Minibinder design against a PIN domain-containing protein

The binder, a helical protein of 90 residues, covered a largely hydrophobic surface of a PIN domain-containing protein. The surface was formed mainly by helices, with some adjoining loop residues and a few basic side chains. The structures and outcomes described here came from computation, and none was checked in the laboratory.

Target sequence: MRILLDTHILLWTLADSPRLSTRARRLIEDASEVHVSAASFWEMAIKIGLGKLNVGLDTVRDGCRESGFIELPIAVEHTLAIRDLGNHHRDPFDRILVATAMTEPMRLLTADPQVAGYSELAVLV

Starting binder sequence: GEEEQANVLALATMTLVKQGNPDFDPIYMEMLLQFVRIWKDKEEVKSLLKELIKEAKDEKSKKLYELMLKYLESGGDEEIFKEIMELIKS

Predicted structure:
Amino acid sequence: MRILLDTHILLWTLADSPRLSTRARRLIEDASEVHVSAASFWEMAIKIGLGKLNVGLDTVRDGCRESGFIELPIAVEHTLAIRDLGNHHRDPFDRILVATAMTEPMRLLTADPQVAGYSELAVLV
Amino acid sequence: GEEEQANVLALATMTLVKQGNPDFDPIYMEMLLQFVRIWKDKEEVKSLLKELIKEAKDEKSKKLYELMLKYLESGGDEEIFKEIMELIKS
């Protein structure tokens, strides 16, 4: 299974957080490819600037590399596919991540039921 | 590269903005501010901001769009930028 991590799942995975569910841990361990979008790094940078998140971006990137996670650039196709999403969720990065999962395709791991509601490719964990 | 990535981020922002004018969201406003600062066609950005002002759902969002337009018209006045950042965070 090729999977894409949402930003929270990524951070919980790298921190080995108890918030990361047993199901999420299993799916990440068994995945053939684990992807992290540049959109998650963009989101983290914005949240750090707003005082809503306290992490080192270089530390997160190093953790991704040590874990063998694949860095996925944002592509034009990812952005254009946003147009195909319903307008029921306001977070722009969640919308970019769902659109990315739909166009690759990949399964998107998320703990947010609203994100999981966008597409059958999303996996609520 | 960095130029290609900036163009993709700008396209993402344009796509999100054209889907409608959401309720106030500081993450969305920060994305929009970044686009306003980097997009090369300033007349296109001004036109977009005027449309957002017209369609704004709440007073805080409307004020932010107005300040962003004023920021562009001033050629990037730092005091206006600081006012925008303060309003986003408030």

At the start, binder helix 1 ran from target I74 and A75, past T79 and I82, to R95. Helix 2 lay against target W42, I46, P92 and F93, and helix 5 reached target L50. Each variant was built on the current lead, initially the starting design, and compared with it. All swaps refer to the binder.

V8P+L9M+I27W reduced predicted binding. In the starting design, V8 lay against target I74 and A75, L9 against W42, and I27 against I46, K47, P92 and F93. The variant could not be placed reliably on the target. Proline can disrupt a helix and tryptophan needs much more room than isoleucine, but this variant did not separate the three swaps.

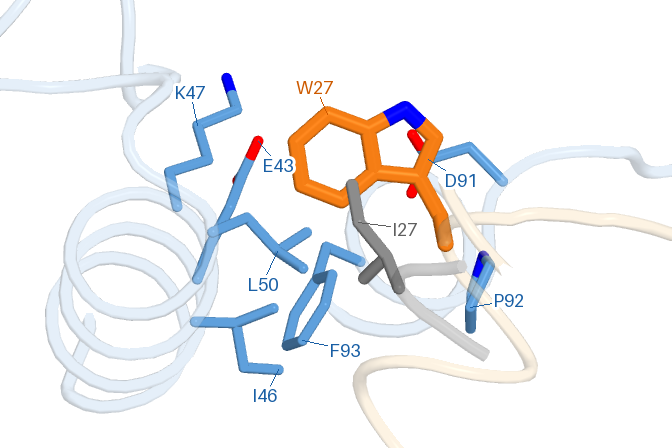
I27W near target I46, K47, P92 and F93, with the old side chain in gray, the new one in orange and target residues in blue. Only one of the repeated predictions is pictured each time, with dashes for its possible hydrogen bonds; a bond that most other predictions lack is treated as absent in the text.

T15I+Q19E+E30M improved predicted binding and became the current lead. T15 had touched target I82 and R83, whereas I15 packed against T79, L80 and I82. Q19 had contacted target I82 and hydrogen-bonded to its backbone and to R95; E19 instead formed a salt bridge with R95. M30 kept the contact of E30 with target I46 and added L50. Nonpolar groups now met nonpolar surface and an acid met an arginine, which plausibly explains the gain, though no single swap could be credited.

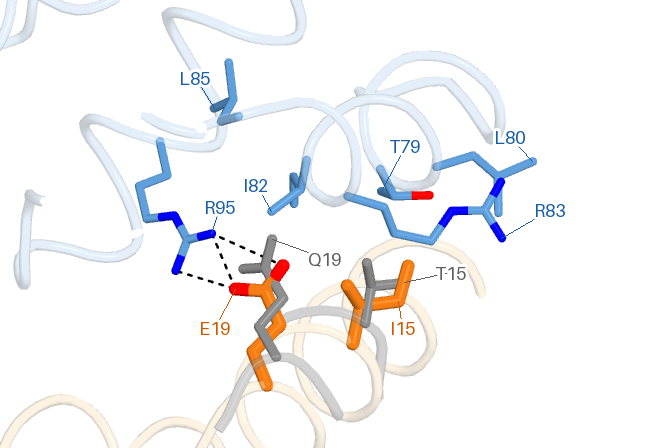
Q19E and T15I with target T79, L80, I82, R83 and R95.

With L11F+Y28W+K89G, computed binding went down sharply. L11 had rested on target T79, Y28 had packed on P92 and hydrogen-bonded to the R90 backbone, and K89 had hydrogen-bonded to the G49 backbone. No dependable complex emerged. The larger rings may have fitted poorly, and the tyrosine hydroxyl and lysine side chain were both gone.

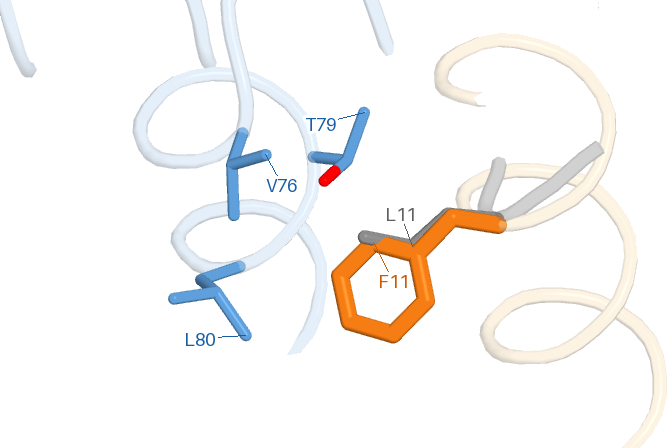
L11F beside target V76, T79 and L80.

L16I+M30Y was predicted to be deleterious. I16 retained target I82, P92 and I96 but lost the contact that leucine had made with R95. Y30 added target G49 to the I46 and L50 contacts of methionine. Elsewhere, binder P26 left target L50, and binder Q34 lost its hydrogen bond to target W42. The altered side-chain shapes may have shifted the helices enough to outweigh the new contact.

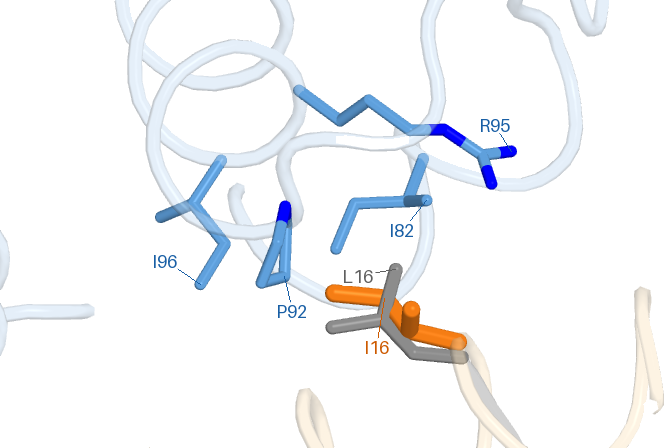
L16I among target I82, P92, R95 and I96.

Predicted binding was reduced by P26N+Q34N. N26 still met target L50, as proline had, although a polar amide is a less natural partner for leucine. N34 only grazed target W42 and I46, without the hydrogen bond that Q34 had made to W42. Asparagine is one carbon shorter than glutamine and probably fell short of its partner, but either swap could have contributed.

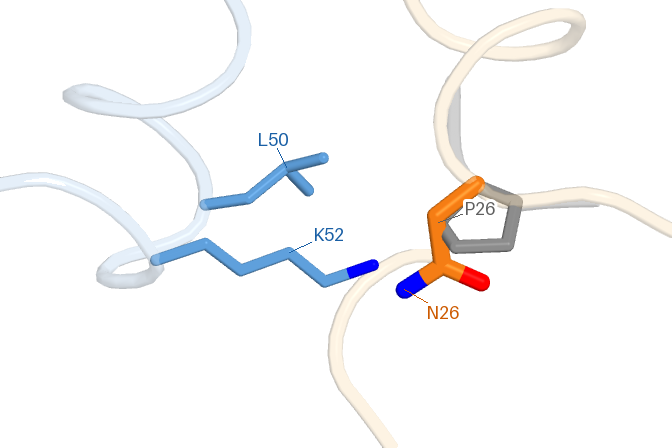
P26N next to target L50 and K52.

T13A+Q34L lowered computed binding. T13 had only brushed target W42, and A13 made no consistent contact. L34 packed against W42 but could not hydrogen-bond as glutamine had. Binder M31 also lost contact with W42, while binder Q5 gained one with target I74. A purely hydrophobic contact at position 34 seemed a poor substitute for the polar one, though it was not tested alone.

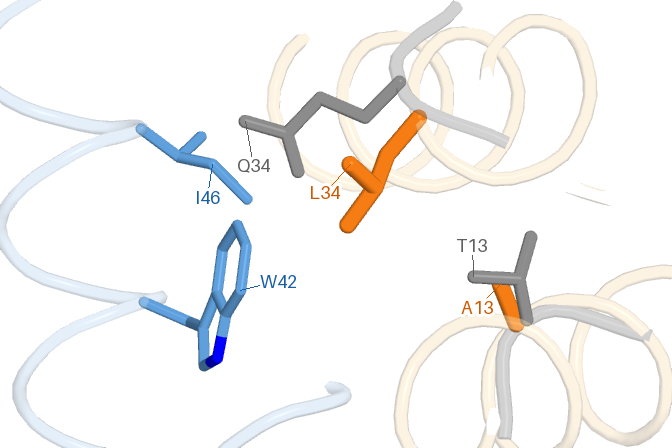
Q34L and T13A with target W42 and I46.

I27W, made on its own, was predicted to be strongly deleterious. In the current lead, I27 sat against target P92 and F93; with tryptophan there, the binding pose became uncertain. The site probably had room for a compact aliphatic side chain but not for an indole ring. This swap may also have contributed to the loss seen with V8P+L9M+I27W.

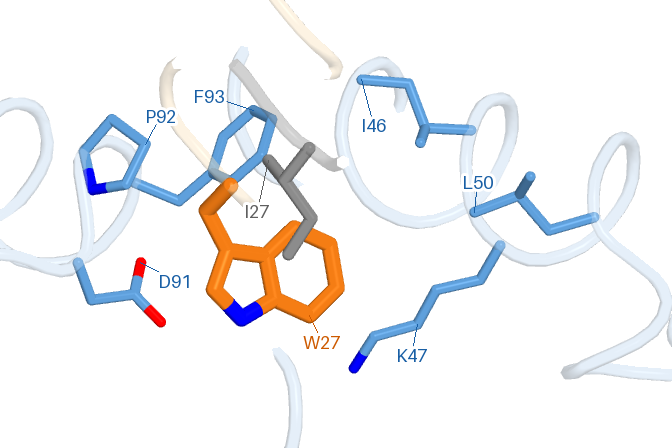
I27W with target I46, K47, L50, D91, P92 and F93.

L9M greatly improved predicted binding, and this variant became the current lead. Both leucine and methionine packed on target W42, and binder Y28 lost its hydrogen bond to the target R90 backbone, so the contacts alone did not explain the gain. The flexible, unbranched methionine may have fitted the tryptophan ring better. The same swap had been part of V8P+L9M+I27W, showing that an unfavorable combination can hide a useful change.

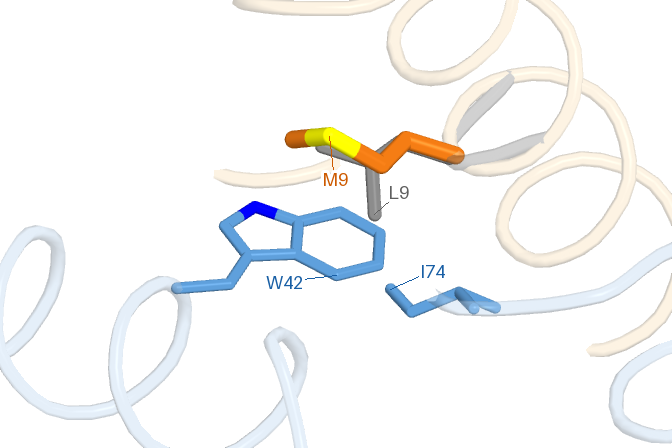
L9M beside target W42 and I74.

Computed binding went up with V8L+I38K, which was carried forward as the current lead. L8 kept the contacts of valine with target I74 and A75 and extended to V76, while binder Q5 gained packing against I74. Position 38 had no persistent target contact as either isoleucine or lysine. The longer reach and higher helix propensity of leucine offered the more direct explanation, but an indirect effect of K38 could not be excluded.

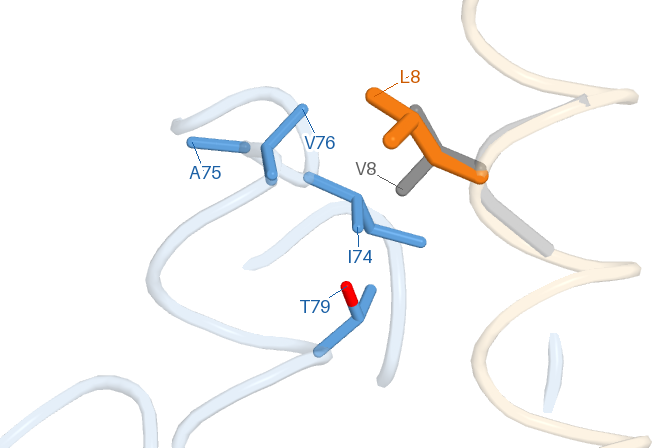
V8L against target I74, A75, V76 and T79.

L8P+Q34Y reduced predicted binding by a large margin. P8 still touched target I74, A75 and V76, and binder L11 gained L80. However, binder Q5 lost its packing on target P73 and I74 and its hydrogen bond to the I74 backbone, perhaps because proline distorted the start of helix 1. Y34 packed on target W42 without the hydrogen bond of glutamine, a second possible cause.

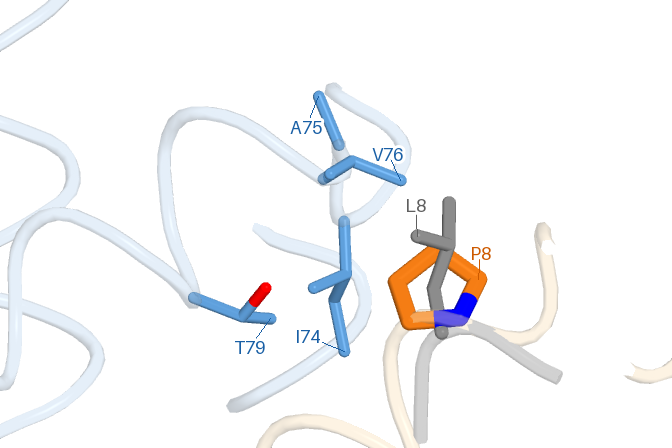
L8P with target I74, A75, V76 and T79.

The single swap P26K sent computed binding steeply down. Lysine touched target L50 just as proline had, so the contacts gave no clear reason. Proline may have helped shape the start of helix 2 or offered L50 a better nonpolar partner. Either reading would also fit the earlier variant containing N26.

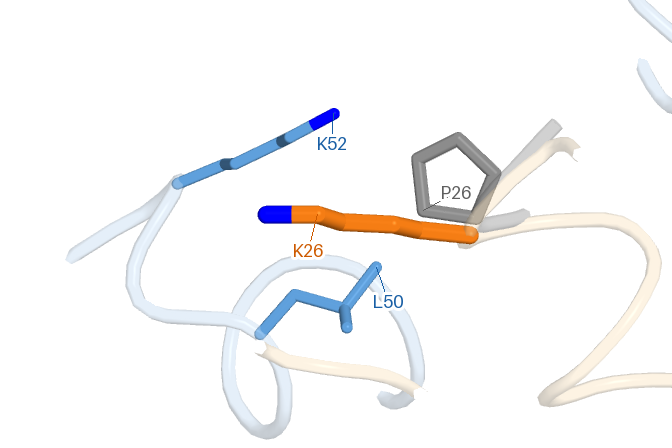
P26K near target L50 and K52.

For L32I+Q34Y+E55D, predicted binding was much reduced. Binder positions 32 and 55 had no stable target contact before or after, although isoleucine and aspartate both favor helices less than the residues they replaced. Y34 made only marginal contact with target W42, and the hydrogen bond was absent. Binder M9 gained a contact with target I74, which evidently did not compensate.

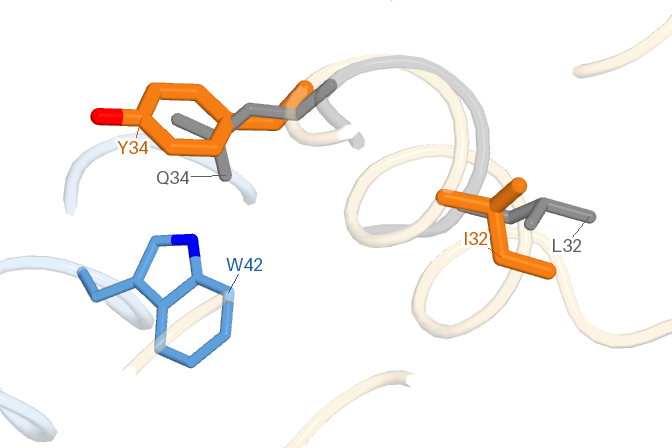
Q34Y and L32I with target W42.

Q34Y alone was predicted to be highly deleterious. Tyrosine packed on target W42 in place of the glutamine hydrogen bond, and binder M31 lost its own contact with W42. Binder M9 gained target F93 and I96, and binder A12 gained I96, yet the added packing did not offset the change. This swap could account for much of the loss in both earlier Y34 variants. Together with N34 and L34, it suggested that the site needed the length and hydrogen bonding of glutamine.

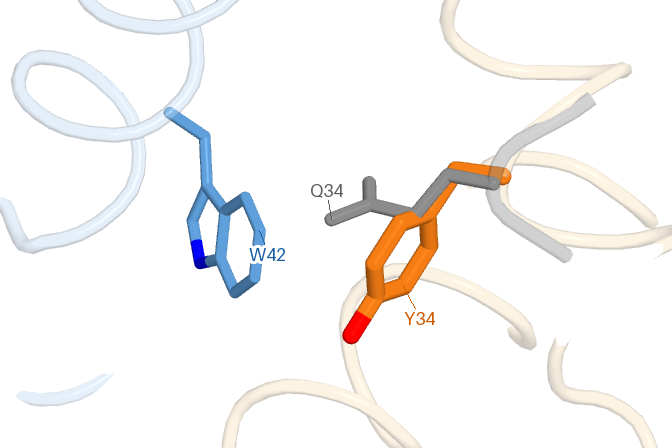
Q34Y beside target W42.

M9Q+L11S+M31K caused a large drop in computed binding. M9 had packed on target W42, L11 on T79, and M31 on W42, I46, P92 and F93. The variant had no well-defined position on the target. All three swaps replaced nonpolar side chains with polar or charged ones, and a lysine amid the hydrophobic partners of M31 was probably especially costly.

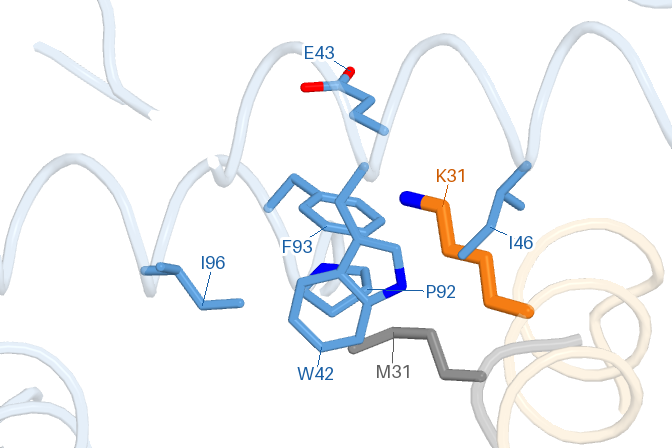
M31K, with the variant overlaid on the earlier design's pose, among target W42, E43, I46, P92 and F93.

Predicted binding fell heavily with L8V+E19Q+M30V. The swaps shortened the side chain facing target I74, A75 and V76, removed the charge paired with R95, and shortened the one spanning I46 and L50. No trustworthy pose was obtained. The result agreed with the earlier gains involving these positions, without showing which mattered most.

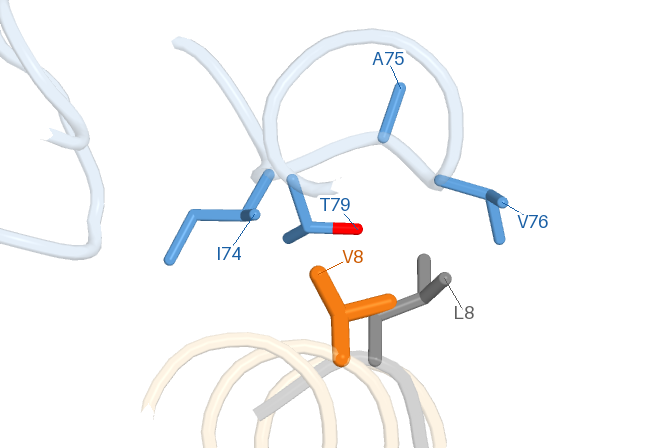
L8V next to target I74, A75, V76 and T79.

Q5I+L8V+L16P was also predicted to be strongly deleterious. Q5 had packed on target P73 and I74 and hydrogen-bonded to the I74 backbone, L8 had covered I74, A75 and V76, and L16 had met I82, P92, R95 and I96. The complex could not be modelled with confidence. Isoleucine has no side-chain hydrogen-bonding group, valine has less reach, and proline probably disrupted helix 1.

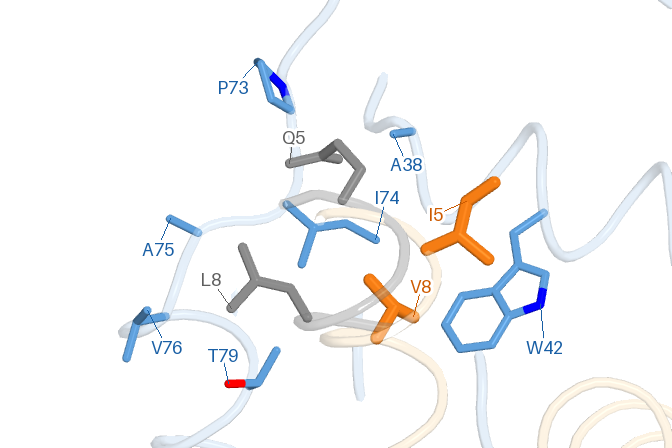
L8V and Q5I, with the variant overlaid on the earlier design's pose, near target P73, I74, A75 and V76.

The best design overall was the V8L+I38K variant, which differed from the start by V8L+L9M+T15I+Q19E+E30M+I38K. Its interface was modelled with confidence, and its predicted binding was greatly improved over the starting design.

Final binder sequence: GEEEQANLMALATMILVKEGNPDFDPIYMMMLLQFVRKWKDKEEVKSLLKELIKEAKDEKSKKLYELMLKYLESGGDEEIFKEIMELIKS

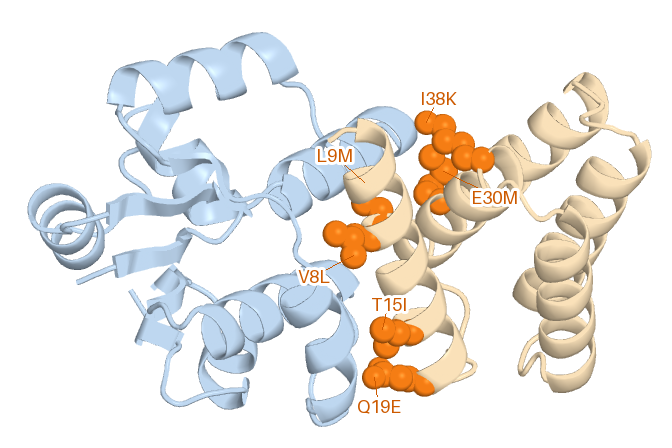
The whole final complex, with the target in pale blue, the binder in pale orange and side chains that differ from the start as orange spheres.

Against this target, the predictions favored aliphatic side chains and methionines along binder helices 1 and 2. On helix 1, these were L8 on target I74, A75 and V76, M9 on W42, L11 on T79, I15 on L80, I82 and R83, and L16 on I82, P92, R95 and I96. On helix 2, they were P26 on target L50, a compact I27 on I46, P92 and F93, M30 on I46 and L50, and M31 on W42, I46, P92 and F93. The favored polar partners were Q34 for target W42, E19 for R95, and Q5 for the I74 backbone.

The evidence was firmest at positions 9, 26, 27 and 34, where swaps were made singly. There the predictions favored methionine over leucine at 9 and argued against lysine at 26, tryptophan at 27 and tyrosine at 34. Less directly, they argued against proline within helix 1, polar residues on the hydrophobic face, and trading the Q34 hydrogen bond for extra packing.